Q: The target is gamma-aminobutyric acid receptor-associated protein: MQNTFTADAVWNDKEMKWEYKDEHPFEKRRAEGEKIRKKYPDRVPVIVEKAPKARVGDLDKKKYLVPSDLTVGQFYFLIRKRIHLRPEDALFFFVNNVIPPTSATMGSLYQEHHEEDFFLYIAYSDESVYGA

The starting binder is: QTIEELAIEVIEEISSSKKSTEFLIEKISEAEKLAEDGSPEKIEILVILLEVVIDHFTKDWNQ

Predicted complex (target, then binder):
Amino acid sequence: MQNTFTADAVWNDKEMKWEYKDEHPFEKRRAEGEKIRKKYPDRVPVIVEKAPKARVGDLDKKKYLVPSDLTVGQFYFLIRKRIHLRPEDALFFFVNNVIPPTSATMGSLYQEHHEEDFFLYIAYSDESVYGA
Amino acid sequence: QTIEELAIEVIEEISSSKKSTEFLIEKISEAEKLAEDGSPEKIEILVILLEVVIDHFTKDWNQ
Repeated sequence: MQNTFTADAVWNDKEMKWEYKDEHPFEKRRAEGEKIRKKYPDRVPVIVEKAPKARVGDLDKKKYLVPSDLTVGQFYFLIRKRIHLRPEDALFFFVNNVIPPTSATMGSLYQEHHEEDFFLYIAYSDESVYGA
Repeated sequence: QTIEELAIEVIEEISSSKKSTEFLIEKISEAEKLAEDGSPEKIEILVILLEVVIDHFTKDWNQ
């Protein structure tokens, strides 16, 4: 049996395939994101998923409601622990294919990069180049 | 104040009716300062505090 290589598979090699978006239609995500932002204005909803081709552990829990004043660096500590990284292992976050500064707050990152569904999406990888 | 005492304060705040976000973030920042010496034991407690706080805020998000 020979695999048929589709244009979708080739064309999307470098793009993030978010499981959360596959599992939840846009209108449901937008309604949820808008509601949670109104209910908890000092918290931001975040989805965290593994980048394509990343050689790191899977994350059991991908959905977080994070205080706006938490720094990216503080959130980084949590994610490293949850994917069971050793202290010497590299990990990088990507937001819109850019590595955010660790000193930024999650709130400022959300304000700049949230999607139209009111979620912030973060990919993680063991490599410093997204989609490599 | 020890990082273990900070952990107790965080757990007590989460259990209380007040549940101040500002208080919890302040305690995380204090724990981060105490762990600046790189002690593995302090870093482990810091990560536990982060887990507890984030899970607390996230659990309100049930659908």

A: Every structure and binding outcome here is a computed prediction, not a measurement.

Q: Take the binder swaps I25->R and W61->N. In helix 2, I25 lies against target P67, D69 and L70. In helix 3, W61 touches target I36, P45, K63, Y64, L65 and F119 and hydrogen-bonds to the target's E32. What happens?

A: The calculation strongly disfavors this variant and finds no reliable binding arrangement. Small, polar asparagine probably cannot cover the tryptophan's largely nonpolar site, though the arginine may share the blame. The starting design remains the template, the best so far.

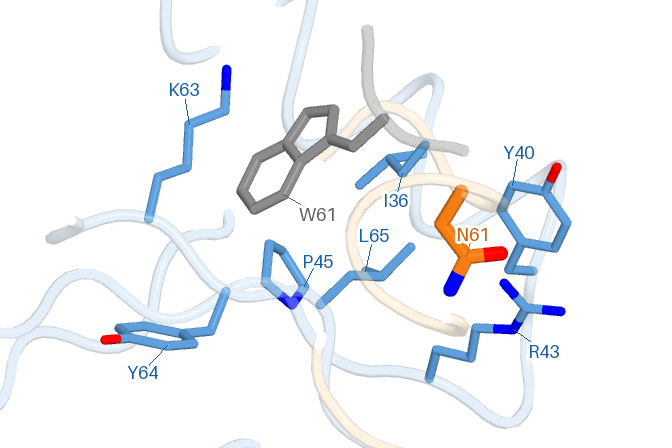
W61->N laid onto the template's pose near target I36, K63, Y64 and L65, with the old side chain gray, the new one orange and target residues blue. Each close-up shows one of several predicted models, with close polar atoms joined by dashes; only those that persist from model to model count as bonds in the text.

Q: What about L50->Q, F57->Y and D60->Q in helix 3? L50 contacts target Q74 and F77. F57 rests on target R43 and P67, with a backbone hydrogen bond to R43. D60 touches target Y40 and forms a salt bridge with R43.

A: These are heavily disfavored, with no dependable pose. Two nonpolar side chains gain polar groups and a charge pair disappears, so any of the three could be responsible.

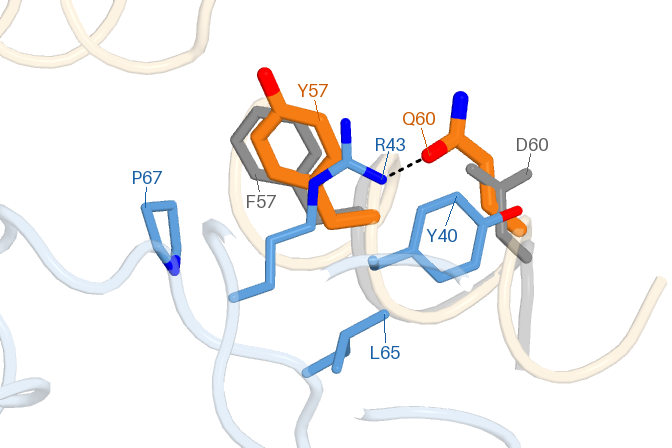
F57->Y and D60->Q beside target Y40, R43, L65 and P67.

Q: Binder E32, in helix 2, hydrogen-bonds to target Q74, and I54, in helix 3, contacts target L70 and L78. How do E32->S and I54->W fare?

A: Again the variant is strongly disfavored, and its placement is uncertain. Tryptophan may be too bulky for this spot, and serine may be too short to reach Q74.

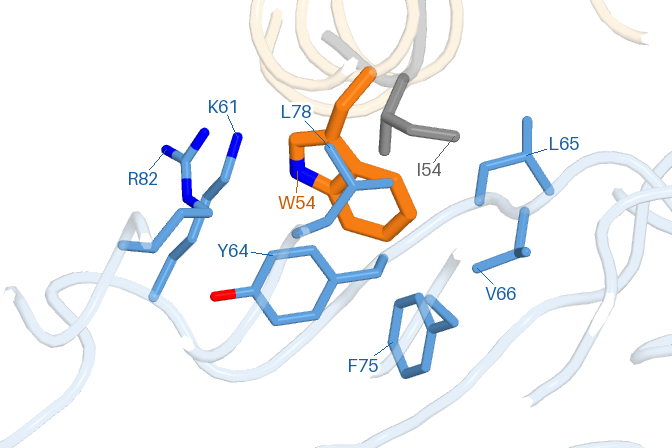
I54->W among target Y64, V66, F75 and L78.

Q: And S29->N alone? This helix 2 serine only grazes target Q74.

A: The calculation favors it, and it becomes the template. N29 hydrogen-bonds to Q74, probably because its amide reaches farther than serine's hydroxyl. Binder E32 also settles against Q74, and E51 gains a salt bridge with target K81.

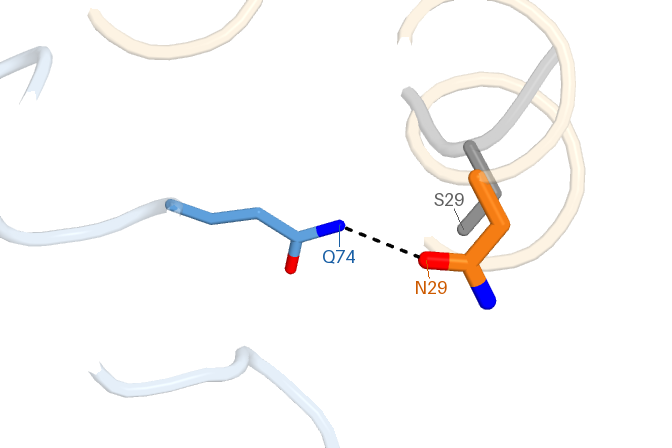
S29->N next to target Q74.

Q: Suppose E32->N comes with E51->Q. Binder E32 touches and hydrogen-bonds to target Q74, while E51, in helix 3, lies against target L78 and K81 and forms salt bridges with K81 and R82.

A: That pair is disfavored. N32 hardly reaches Q74, and Q51 keeps only L78. Binder E44 picks up a salt bridge with K81, but I28, F57 and D60 each lose a target contact. Removing an acid from beside two basic residues is a plausible cost, as is shortening residue 32.

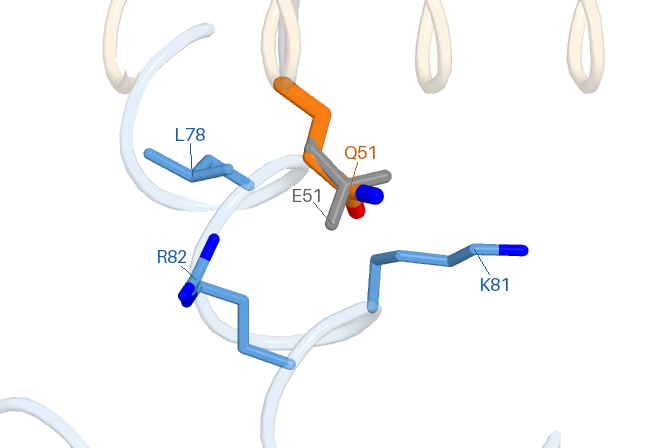
E51->Q near target L78, K81 and R82.

Q: What of E32->A with F57->Y, changing the binder's glutamate at target Q74 and its phenylalanine on target R43 and P67?

A: The calculation disfavors this too. A32 scarcely meets Q74, and Y57 stays on R43 but loses P67 and the backbone hydrogen bond. Several neighboring contacts shift as well. Alanine cannot replace the glutamate's hydrogen bond, and tyrosine's hydroxyl may fit poorly, but the effects cannot be separated.

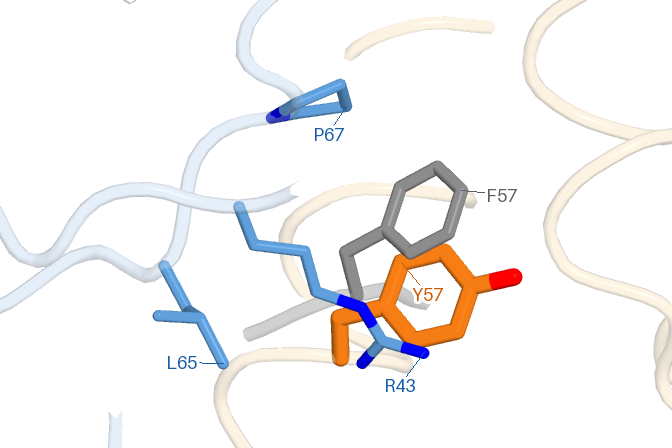
F57->Y beside target R43, L65 and P67.

Q: In the template, helix 3 residue D55 forms a salt bridge with target R82. What does D55->N do?

A: It is disfavored. N55 still reaches R82, but through a neutral hydrogen bond. Since the two side chains are nearly the same shape, this lone swap suggests that the negative charge itself matters.

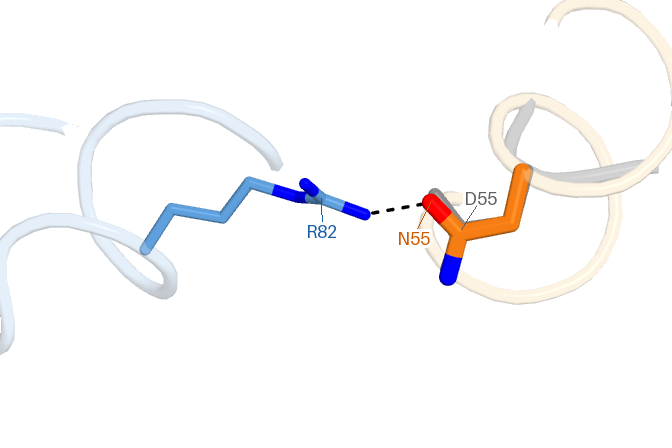
D55->N facing target R82.

Q: How about V47->S with D55->E? V47, in helix 3, touches target F77 and K81, and D55 pairs with target R82.

A: The calculation is about indifferent, so the template stays. S47 keeps both neighbors, and E55 pairs with target K61 as well as R82. Binder I43 gains contact with target F77, while E32, L50 and E51 each lose a contact. Either acid seems workable at 55, although a gain could be masking a loss.

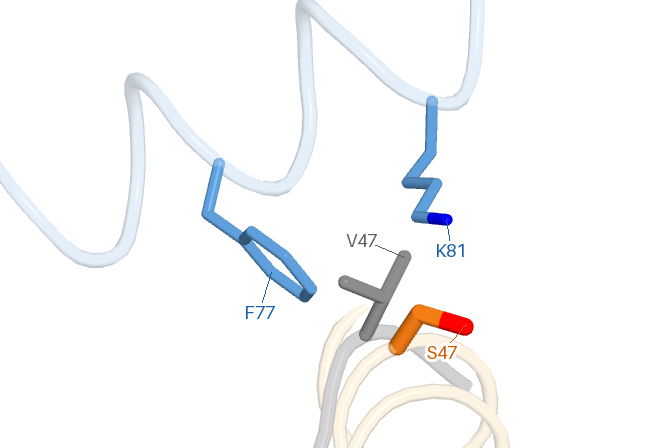
V47->S near target F77 and K81.

Q: Consider L50->I and F57->L. Binder L50 sits on target Q74 and F77, and F57 on target R43 and P67.

A: This variant is strongly favored and becomes the template. Both residues keep their partners, including the backbone hydrogen bond from 57 to R43. Binder T21 now leans on target D42, and I54 on target F75. The new nonpolar shapes may seat the helices better, but the contacts do not explain so large a gain.

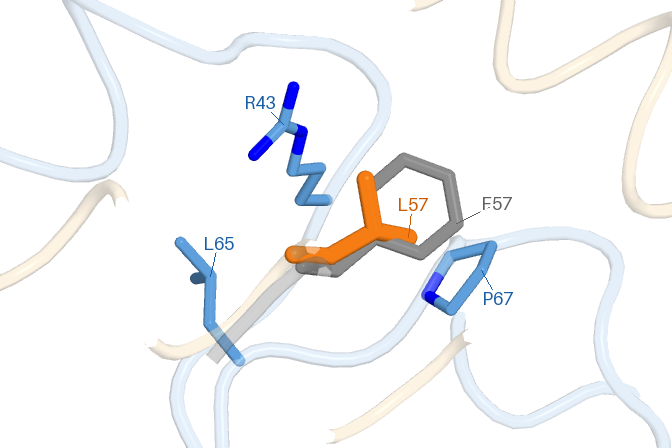
F57->L beside target R43, L65 and P67.

Q: What comes of I43->F and W61->M? Binder I43, in helix 3, just brushes target F77, and W61 spreads across the site around target I36 and Y64.

A: The calculation favors them, and both are carried forward. F43 rests against F77, while binder I50 loses that contact. M61 keeps target I36, K63, Y64 and L65 but gives up target E32, P45 and F119. Ring-to-ring packing may supply the gain, with methionine nonpolar enough to stand in for tryptophan, though neither swap is isolated.

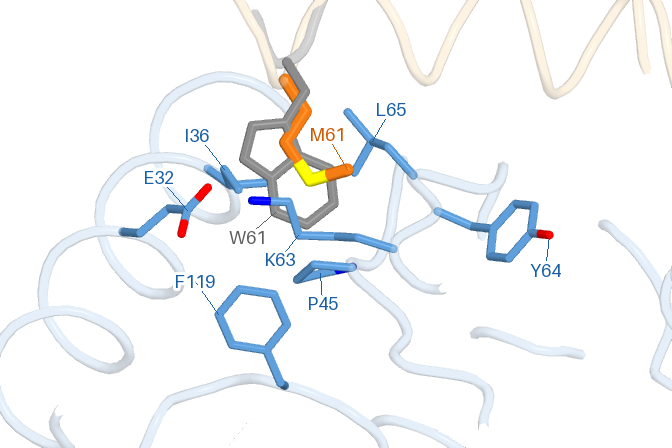
W61->M among target I36, K63, Y64 and L65.

Q: Now take E51->L and D55->N. Binder E51 contacts target L78 and pairs with K81 and R82, and D55 also pairs with R82.

A: They are strongly disfavored. L51 touches L78 and R82 without any salt bridge, N55 is nearly out of reach of R82, and binder L46 loses target F77. The basic patch probably needs acidic partners, consistent with D55->N alone.

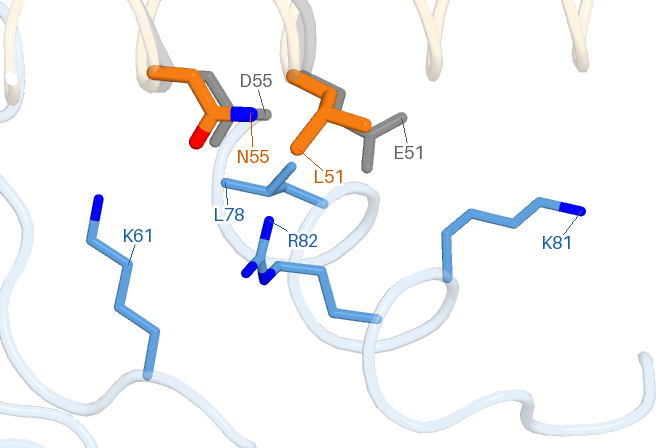
E51->L and D55->N near target K61, L78, K81 and R82.

Q: What about E51->K with D60->E? The binder's E51 pairs with target K81 and R82, and its D60 touches target Y40 and pairs with R43.

A: The calculation disfavors this by a wide margin. K51 still touches L78 and K81 but brings a positive charge close to R82. E60 keeps the salt bridge and gains a backbone hydrogen bond with Y40, while binder I54 and L57 lose contacts. Repulsion at 51 is the likelier cause, though the longer acid may contribute.

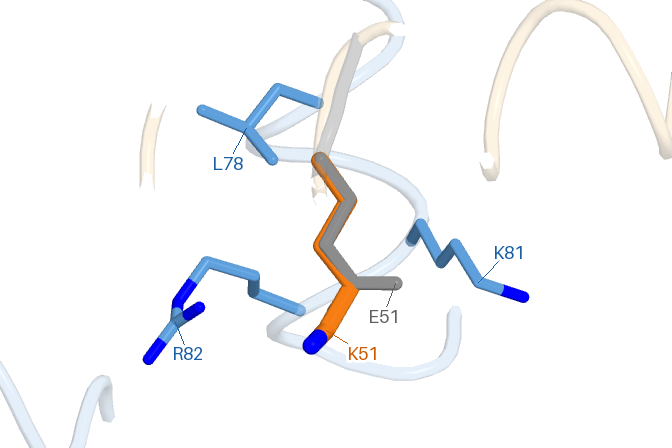
E51->K facing target L78, K81 and R82.

Q: How do T21->D, T58->L and D60->Y fare? T21, in helix 2, touches target D42 and R43 and hydrogen-bonds to D42. T58, in helix 3, contacts target Y64 and hydrogen-bonds to the backbone of L65. D60 pairs with target R43.

A: They are heavily disfavored, and no trustworthy pose emerges. Aspartate could repel D42, leucine lacks threonine's hydroxyl, and tyrosine cannot form the salt bridge. Any of these might unseat the binder.

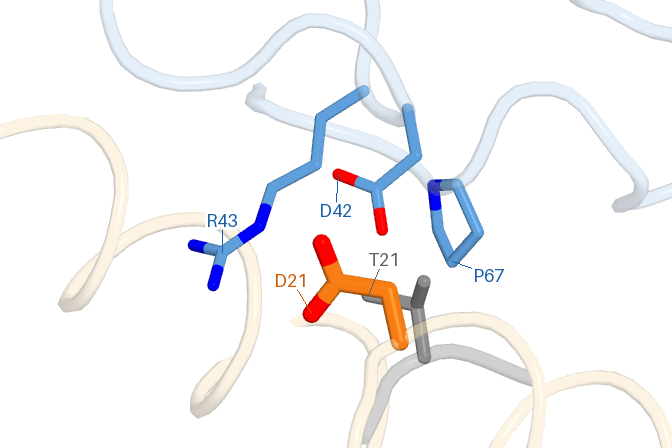
T21->D laid onto the template's pose near target D42, R43 and P67.

Q: And F43->V with I50->A, where binder F43 lies on target F77 and I50 on target Q74?

A: The calculation strongly disfavors the pair and cannot place the binder with confidence. Both side chains shrink, probably leaving too little nonpolar surface against the target's helix.

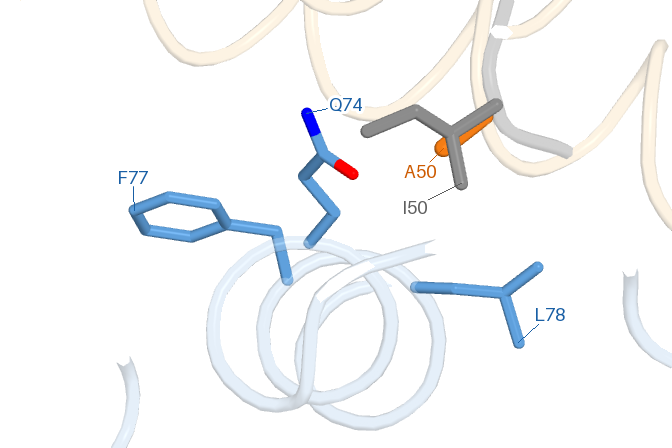
I50->A near target Q74, F77 and L78.

Q: What about I48->M and I50->N? Binder I48, in helix 3, only skims target K81, while I50 contacts target Q74.

A: This variant is also strongly disfavored, without a reliable pose. Since 48 is peripheral, suspicion falls on the asparagine. Glutamine, alanine and asparagine at 50 all accompany a lost pose, suggesting a need for nonpolar bulk, although each comes with other swaps.

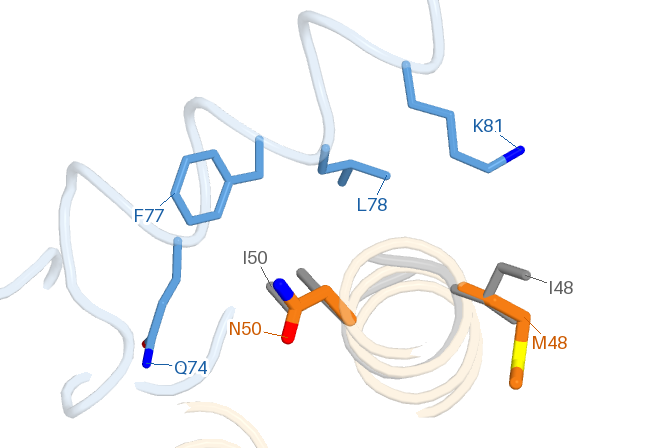
I50->N and I48->M laid onto the template's pose near target Q74, F77, L78 and K81.

Q: Take A7->K, L46->F and I54->V. A7, in helix 1, has no lasting target contact. L46, in helix 3, touches target F77, and I54 contacts target V66, L70, F75 and L78.

A: The calculation favors the trio, which becomes the template. K7 likewise has no stable target partner. F46 reaches Q74 as well as F77, and V54 sits against target Y64, V66 and L78. Binder T21 and I28 lose target R43 and Q74, respectively. A broader ring at 46 and a compact residue at 54 may fit better, but the credit cannot be divided.

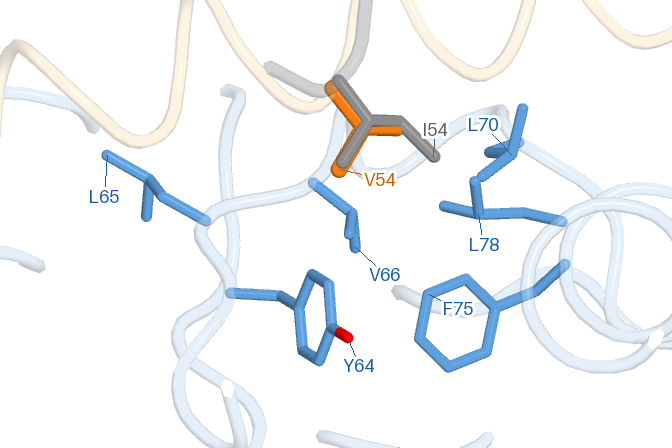
I54->V among target Y64, V66, L70, F75 and L78.

Q: What do K19->Y and I25->R do? Binder K19, in a loop, hardly touches target R43, and I25 covers target P67, D69 and L70.

A: They are strongly disfavored, so the template stays. Y19 hydrogen-bonds to R43, and R25 forms a salt bridge with D69 but loses P67 and L70. Binder T21 moves its hydrogen bond from target D42 to R43. The new polar contacts apparently do not repay the lost nonpolar packing, though tyrosine may also be at fault.

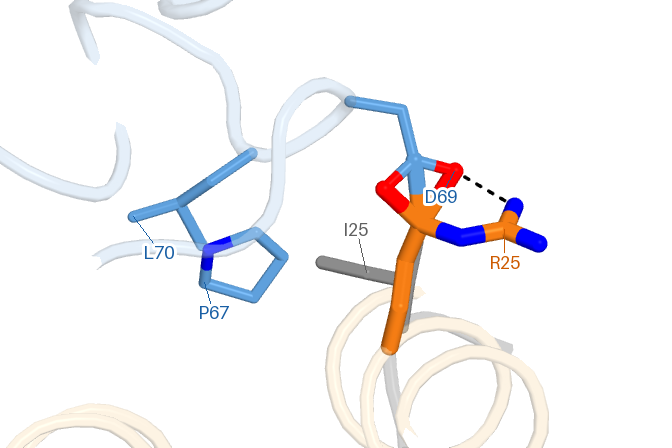
I25->R beside target P67, D69 and L70.

Q: Which design comes out best overall?

A: It carries A7->K, S29->N, I43->F, L46->F, L50->I, I54->V, F57->L and W61->M. The calculation strongly favors it over the start and is confident of its interface. Its sequence is: QTIEELKIEVIEEISSSKKSTEFLIEKINEAEKLAEDGSPEKFEIFVILIEVVVDHLTKDMNQ

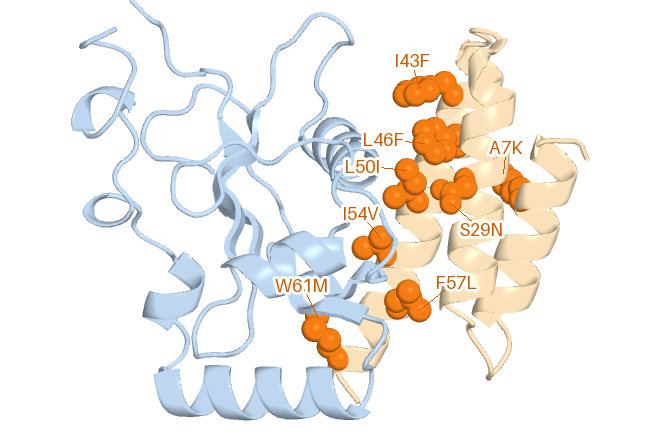
The whole final complex, with the target pale blue, the binder pale orange and side chains that differ from the start as orange spheres.

Q: What does this target want from a binder?

A: The predictions favor a nonpolar face on helix 3. Binder F43 and F46 meet target F77, I50 meets Q74 and L78, V54 meets Y64, V66 and L78, L57 meets R43 and P67, and M61 lies by I36 and Y64. From helix 2, I25 covers target P67 and L70.

Around that face, they favor acids at binder 51 and 55 for target K81 and R82, with the charge at 55 most directly supported, and keeping D60 for target R43. Binder N29 and E32 hydrogen-bond to target Q74, T21 to D42, and T58 to the backbone of L65.

They argue against neutralizing or reversing those acids, shortening 32, small or polar residues at 50, arginine at 25, tryptophan at 54, tyrosine at 57 and asparagine at 61. Most of these cautions come from combined swaps, so they are less certain for any single position.